The starting design is an antibody Fv modelled against an HNH domain-containing protein from Eubacteriales. Its CDR-H3 lies across a target helix and reaches a nearby strand, with the other heavy chain loops and the light chain loops gathered around it.

Target sequence: MTERLLNWLKSLIASGDVHPFYCSSQWVRLSHEVLDMDKHECQICKQRGRYRRADLVHHVNHVKDAPERALDIWYTDADGNRKRNLISVCKDCHETVCHPERMRKCSGGAPLTIERWD

Starting design: VH: EVQLLESGGGLVQPGGSLRLSCAASGFTEPISVDSWVRQAPGKGLEWVSSIISRAGNTYYADSVKGRFTISRDNSKNTLYLQMNSLRAEDTAVYYCARQNFNFGVTSTLTIVWGQGTTVTVSS VL: QAVLTQPASLSASPGASASLTCTLRSGISVGEYGIYWYQQKPGSPPQYLLRYMSDSDKQQGSGVPSRFSGSKDASANAGILLISGLQSEDEADYYCMILDGDILVFGGGTKLTVL

The predicted pose of the binder on its target:
Amino acid sequence: MTERLLNWLKSLIASGDVHPFYCSSQWVRLSHEVLDMDKHECQICKQRGRYRRADLVHHVNHVKDAPERALDIWYTDADGNRKRNLISVCKDCHETVCHPERMRKCSGGAPLTIERWD
Amino acid sequence: EVQLLESGGGLVQPGGSLRLSCAASGFTEPISVDSWVRQAPGKGLEWVSSIISRAGNTYYADSVKGRFTISRDNSKNTLYLQMNSLRAEDTAVYYCARQNFNFGVTSTLTIVWGQGTTVTVSS
Amino acid sequence: QAVLTQPASLSASPGASASLTCTLRSGISVGEYGIYWYQQKPGSPPQYLLRYMSDSDKQQGSGVPSRFSGSKDASANAGILLISGLQSEDEADYYCMILDGDILVFGGGTKLTVL
């Protein structure tokens, strides 16, 4: 990731709207590469022993927390283990498992308002 | 490495309330799904409730809907089960379980279990 | 109708093999699910043994002896736990489980007696 792109992404995070990053040509090309790498299979469903078509790419390390990793497919965790930072997911897993705190309008969970960005 | 520890069990009268806790330690994966599973004396394992990490969607067994509430405090890495309107048939050992998604070189799901906490509902 | 059905009990001799079955109800296929197996001894929580999806997608639990293995019988719509070289410490309750998304679905368990 170039310094210019990283500074732009940091400004989006500061403004509270990272949507333009997800529309960028850098992200769109990389997300297609990740989908192809994962054979368009939802990686969460696969670990559960189920097949589901993936339509989205998820940041395991949230962009707001680690903008320098936003275009990294892999990262090294605190224990020195190599882990995927970008995984292909189906829409259902993306909206329920991956991004509950960002996308949630939970009808049954009063505590979700506490976990929103305040 | 990853450990789950339940607490908050005890003796309670029918109609009473109790809150169970499940403290997680050694957890390194950012994505998980947490569950409560119970086992009545001499009986099999029964799924009770699940929550997706960071207080996501919740799911309940029909036997507990409307009476039990699952929640999670991410700052404490702690899972809760609020049990209201308790009945004798809720008497069980309550386990927490976590689906740990691992997206490393060997991409595997590990399910970790706690040791259990006992809830007894009797007059 | 139970989603997963296990025989209530099974007996086998030391040194022999035991084949524990976990049958999925009609309308769902064993081929679409990873089958998780747990061992439980009295007074203890369940202990993970293994998961079997296919020969190329399986996992042995940490410290679980290789004499425990999983398979599937597609014609019976069943997951299979094979325990070879039975030892007295293998006497336990055995549960199968599948993941239906975020829900854990358990079989009724099989009590294995080694005599």
């Amino acid at each position: 990731m170039t310094e210019r792109l990283l500074n732009w992404l940091k400004s989006l995070i500061a403004s509270g709207d990272v949507h333009p990053f997800y529309c960028s040509s850098q992200w769109v090309r990389l997300s297609h590469e990740v989908l192809d790498m994962d054979k368009h299979e939802c990686q969460i469903c696969k670990q559960r022993g189920r097949y589901r078509r993936a339509d989205l790419v998820h940041h395991v390390n949230h962009v707001k927390d680690a903008p320098e990793r936003a275009l990294d497919i892999w990262y090294t965790d605190a224990d020195g283990n190599r882990k995927r930072n970008l995984i292909s997911v189906c829409k259902d897993c993306h909206e329920t498992v991956c991004h509950p705190e960002r996308m949630r309008k939970c009808s049954g969970g009063a505590p979700l308002t506490i976990e929103r960005w305040d | 490495e990853v450990q789950l520890l339940e607490s908050g069990g005890g003796l309670v009268q029918p109609g009473g309330s109790l809150r169970l806790s499940c403290a997680a330690s050694g957890f390194t994966e950012p994505i998980s799904v947490d569950s409560w599973v119970r086992q009545a004396p001499g009986k099999g394992l029964e799924w009770v409730s699940s929550i997706i990490s960071r207080a996501g969607n919740t799911y309940y067994a029909d036997s507990v809907k409307g009476r039990f509430t699952i929640s999670r405090d991410n700052s404490k890495n702690t899972l809760y089960l609020q049990m209201n309107s308790l009945r004798a048939e809720d008497t069980a050992v309550y386990y927490c379980a976590r689906q740990n998604f691992n997206f490393g070189v060997t991409s595997t799901l590990t399910i970790v279990w706690g040791q259990g906490t006992t809830v007894t509902v009797s007059s | 109708q139970a989603v997963l059905t296990q025989p209530a009990s099974l007996s086998a001799s030391p040194g022999a093999s035991a084949s524990l079955t976990c049958t999925l109800r009609s309308g769902i296929s064993v081929g679409e699910y990873g089958i998780y197996w747990y061992q439980q001894k009295p007074g203890s929580p369940p202990q993970y043994l293994l998961r079997y999806m296919s020969d190329s997608d399986k996992q042995q639990g940490s410290g679980v002896p290789s004499r425990f293995s999983g398979s599937k019988d597609a014609s019976a719509n069943a997951g299979i736990l094979l325990i070879s070289g039975l030892q007295s410490e293998d006497e336990a309750d055995y549960y199968c489980m599948i993941l239906d998304g975020d829900i854990l679905v358990f079989g009724g368990g099989t009590k294995l007696t080694v005599l």

All structures here are computed rather than measured, as is every judgment of whether a change strengthens, weakens or preserves binding. Binder residues are marked HC (heavy chain) or LC (light chain), and unmarked residues belong to the target. Numbering runs sequentially along each chain.

At the outset, HC F101, HC F103 and HC L109 surround the target's Q47. Its neighbour R48 meets both binder chains, and HC E29 forms a salt bridge with K83.

## Trial 1: HC R54E

The predicted effect of HC R54E is better target engagement than the starting design. The arginine in CDR-H2 has no lasting partner, whereas glutamate hydrogen-bonds to H62 and rests against H62 and C98. A shorter side chain that accepts hydrogen bonds probably suits this histidine better. The change is carried forward.

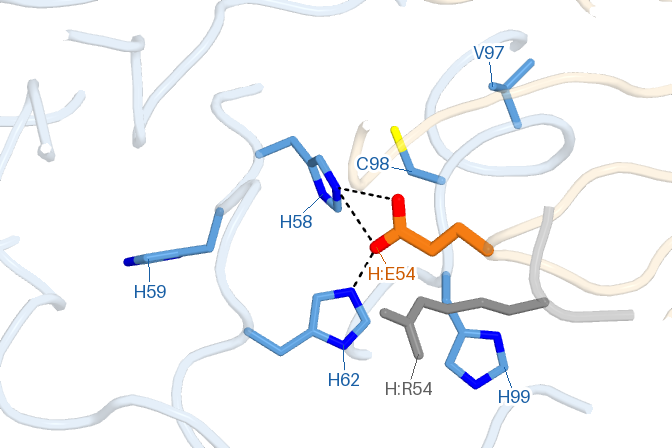
HC R54E near target H62, C98 and H99, with the old binder overlaid on the new pose, the old side chain gray, the new one orange and target residues blue. Here and below, any dashes link polar atoms that lie close in one sampled model; the description keeps to bonds found in a majority of the models.

## Trial 2: HC V105P and LC D102N

For this binder, HC V105P and LC D102N together are predicted to help binding. In CDR-L3, the aspartate's salt bridge with R48 gives way to asparagine hydrogen bonds with R48 and the T96 backbone. In CDR-H3, proline only grazes W74 and R82, as valine does, though it may stiffen the loop. Elsewhere, HC T28 gains a hydrogen bond to D77. Neither change can be credited alone, and both are kept.

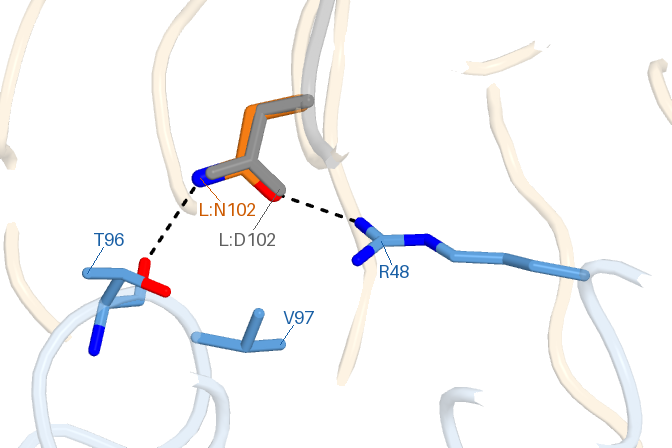
LC D102N beside target R48, T96 and V97.

## Trial 3: LC L99K

When introduced into this binder, LC L99K severely impairs predicted binding. This CDR-L3 leucine lies against R48, so lysine would probably replace a nonpolar contact with repulsion between positive charges. The variant cannot be placed reliably on the target, leaving its contacts unknown. Leucine stays.

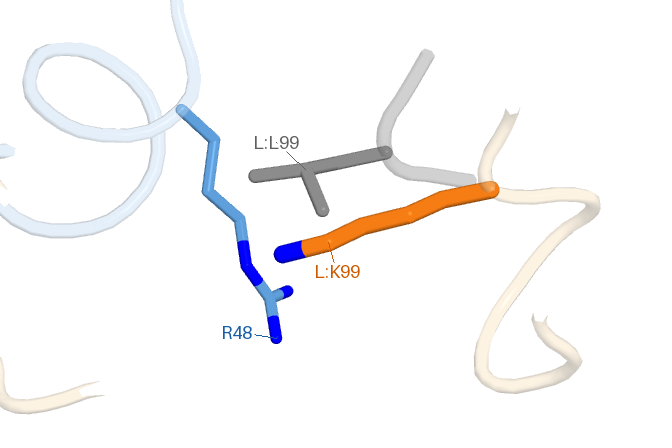
LC L99K next to target R48.

## Trial 4: HC F103H

The HC F103H variant is expected to lose much of its affinity. In the running best, this CDR-H3 phenylalanine nestles against Q43, I44, Q47, R84 and I87, while its backbone hydrogen-bonds to that of R84. Histidine yields no trustworthy model of the complex. Its smaller, more polar ring may be a poor match for the isoleucines, and the change is dropped.

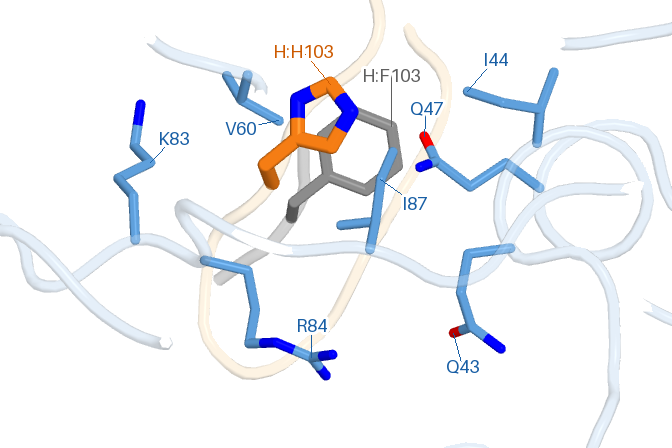
HC F103H among target Q43, I44, Q47, R84 and I87.

## Trial 5: HC A55T

Set against the running best, HC A55T outperforms it in predicted binding. Alanine at this CDR-H2 position touches H99. Threonine instead sits against V97 and C98 and hydrogen-bonds to the T96 backbone. Having both a methyl and a hydroxyl seems useful where nonpolar side chains adjoin exposed backbone. Threonine is kept.

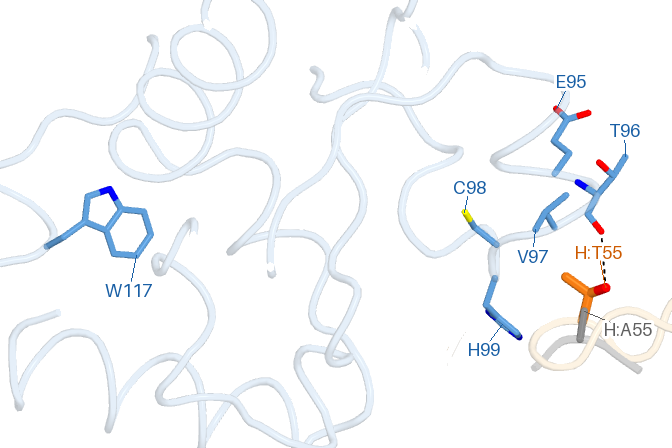
HC A55T alongside target T96, V97, C98 and H99.

## Trial 6: LC Y36W

Swap in LC Y36W and the design ends up a weaker binder in the model. The CDR-L1 tyrosine makes no consistent contact, while tryptophan reaches R48. HC S107 also gains a hydrogen bond to Q47, and LC M53 meets Y51. These added contacts do not explain the decline, and tyrosine stays.

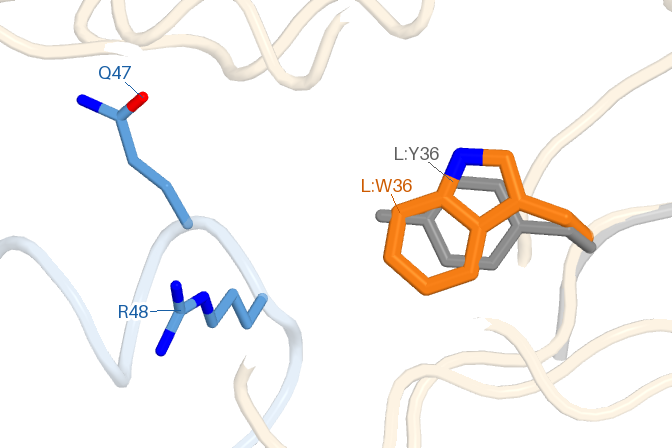
LC Y36W near target Q47 and R48, with the old binder overlaid on the new pose.

## Trial 7: HC I31K

With HC I31K, computed target engagement falls far below the running best. The CDR-H1 isoleucine only brushes H58, I87, V97 and C98, and the lysine variant has no dependable pose to compare. A charge may be costly in these fairly nonpolar surroundings, or isoleucine may support the loop's shape. The change is set aside.

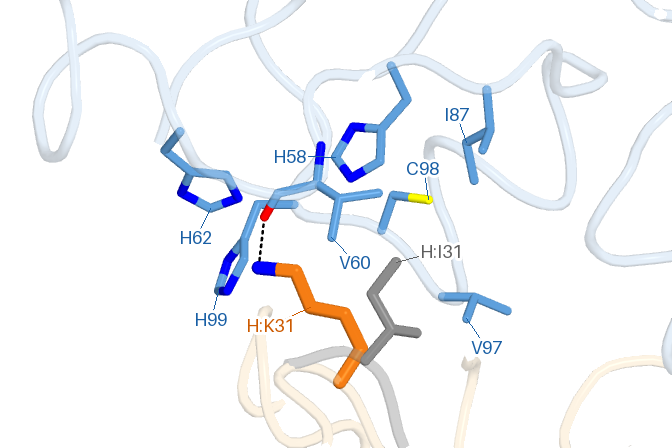
HC I31K facing target H58, I87, V97 and C98.

## Trial 8: HC T55A and HC N57A

For this binder, pairing HC T55A with HC N57A is predicted to hinder binding. HC position 55 gives up the T96 backbone bond and its contact with V97 and C98, merely skimming P100 and E101. HC position 57, also in CDR-H2, trades faint contact with E95 and T96 for faint contact with P100 and M103. HC E54 leaves C98, while HC N102 gains a hydrogen bond to K83.

Trial 5 suggests that losing threonine contributes, but the asparagine's share is unknown. Neither change is kept.

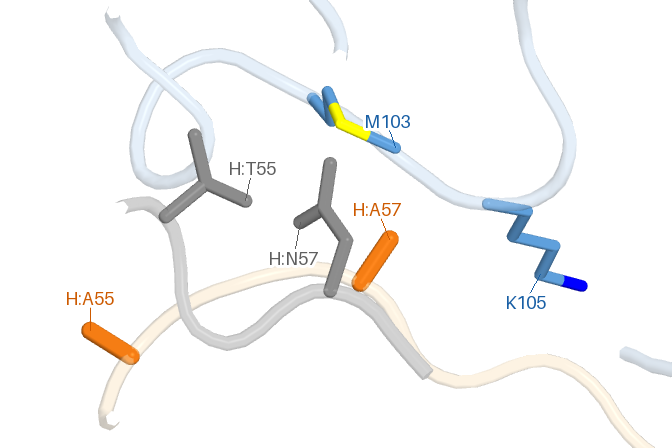
HC T55A and HC N57A with target M103 and K105, the old binder overlaid on the new pose.

## Trial 9: HC E29Q

Introducing HC E29Q impairs modelled binding to the target. Glutamine is about the size of glutamate but uncharged, and the salt bridge from CDR-H1 to K83 fades to a glancing contact. HC T28 also loses its hydrogen bond to D77, although HC N102 picks one up with K83. The negative charge appears to matter here, and glutamate remains.

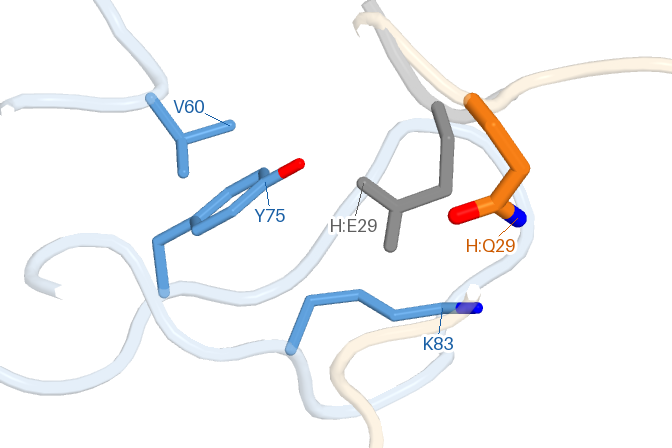
HC E29Q near target V60, Y75 and K83.

## Trial 10: HC S107G

The HC S107G variant is expected to gain affinity. In the running best, this CDR-H3 serine only just reaches Q47, and the same is true of glycine, so the contacts offer no explanation. Glycine allows backbone angles that other residues disfavor, which might ease strain in the loop. The change is carried forward.

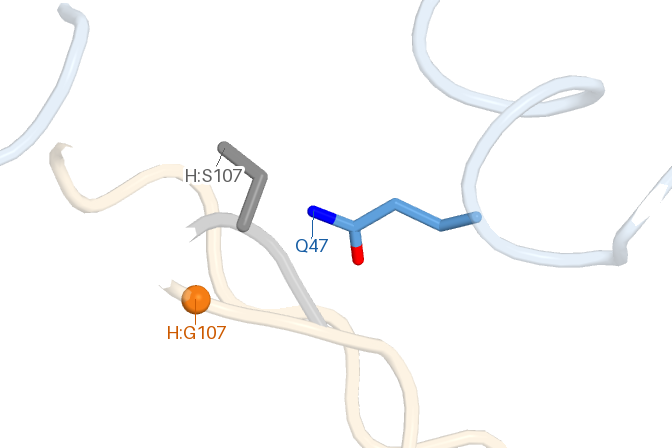
HC S107G beside target Q47.

## Trial 11: HC F103N

Set against the running best, HC F103N underperforms it by a wide margin in predicted binding. Asparagine preserves the backbone pairing with R84, adds hydrogen bonds to Y75 and the R84 backbone, and leans on K83. However, the ring's packing against Q43, Q47, R84 and I87 disappears. Further away, HC T28 lets go of D77 and D79, LC G34 pairs its backbone with that of G49, and LC M53 meets Y51.

Together with the histidine result, this suggests that polar groups cannot replace a large hydrophobic surface here. Phenylalanine stays.

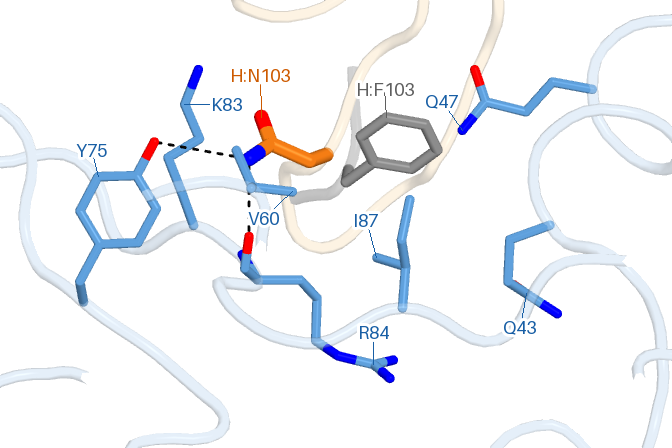
HC F103N among target Q43, Q47, Y75, K83, R84 and I87.

## Trial 12: HC L109Q

Swap in HC L109Q and the prediction is a weaker binder. Glutamine retains this CDR-H3 position's backbone hydrogen bond and packing with Q47, but loses leucine's contact with R48. Arginine has a long hydrocarbon stem, which leucine probably covers better than a polar amide does. The running best is unchanged.

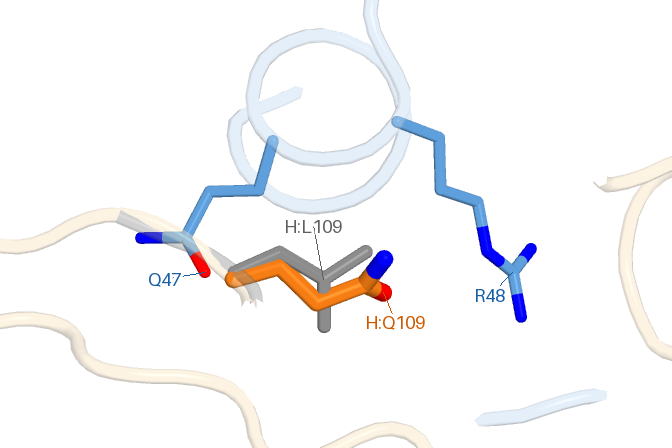
HC L109Q next to target Q47 and R48.

## Trial 13: HC G104K

The computed effect of HC G104K is sharply reduced target engagement. Glycine in CDR-H3 passes lightly by W74, R82 and K83. Lysine presses against N81 and K83, and HC T28 loses its packing with D77. Added bulk, positive charge beside R82 and K83, or lost backbone freedom could each be responsible. Glycine is retained.

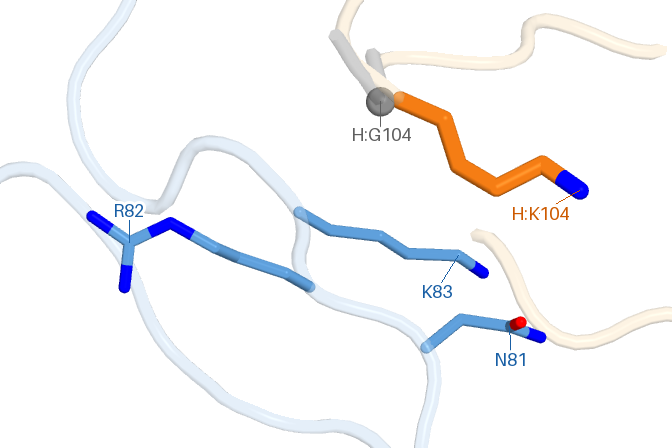
HC G104K alongside target N81, R82 and K83.

## Trial 14: HC T28Y

For this binder, HC T28Y is expected to hinder binding. The CDR-H1 threonine hydrogen-bonds to D77 and K83 and fits against D77 and D79, whereas tyrosine finds no stable partner. Both carry a hydroxyl, but tyrosine probably holds it too far from the backbone to make the same bonds. Threonine stays.

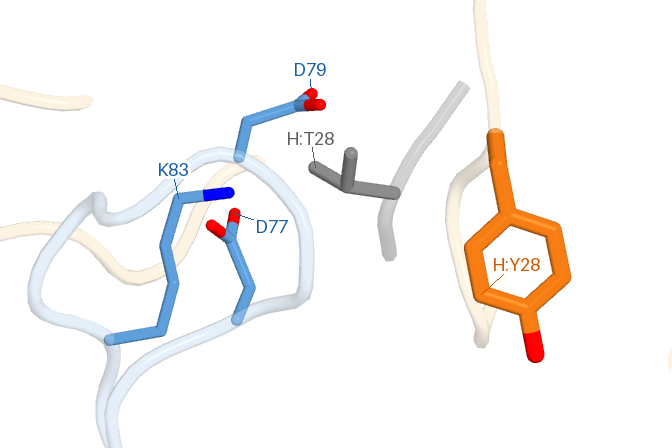
HC T28Y near target D77, D79 and K83.

## The resulting design

The best design of the series carries HC R54E, HC A55T, HC V105P, HC S107G and LC D102N. It ranks far above the start in predicted binding, and its interface is modelled with confidence.

Final design: VH: EVQLLESGGGLVQPGGSLRLSCAASGFTEPISVDSWVRQAPGKGLEWVSSIISETGNTYYADSVKGRFTISRDNSKNTLYLQMNSLRAEDTAVYYCARQNFNFGPTGTLTIVWGQGTTVTVSS VL: QAVLTQPASLSASPGASASLTCTLRSGISVGEYGIYWYQQKPGSPPQYLLRYMSDSDKQQGSGVPSRFSGSKDASANAGILLISGLQSEDEADYYCMILDGNILVFGGGTKLTVL

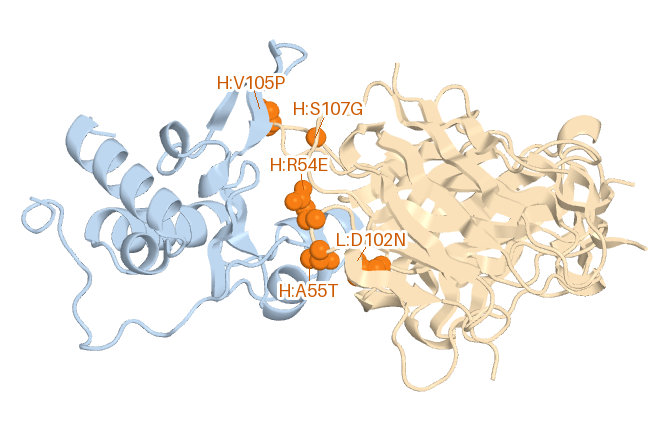
The whole final complex, with the target pale blue, the binder pale orange and side chains that differ from the start as orange spheres.

## What this target wants

The predictions favor hydrophobic cover around the target's Q47 and R48, supplied by HC F101, HC F103, HC L109 and LC L99. Polar or charged replacements fare worse at the three of these positions that were tested, especially HC F103 and LC L99. R48 also takes hydrogen bonds from HC Q99 and LC N102, although the latter was introduced only alongside HC V105P.

Around this core, the models prefer compact polar side chains matched to their partners. These are an acid at HC 29 for K83, glutamate at HC 54 for H62, threonine at HC 28 for D77 and K83, and threonine at HC 55 for the T96 backbone. Glycine is the better of the residues tried at both HC 104 and HC 107.

The predictions argue against lysine at HC 31, HC 104 or LC 99, and against bulkier aromatic replacements at HC 28 or LC 36. They also caution against judging a change by its new contacts alone: extra hydrogen bonds at HC 103 do not appear to make up for losing the phenylalanine ring.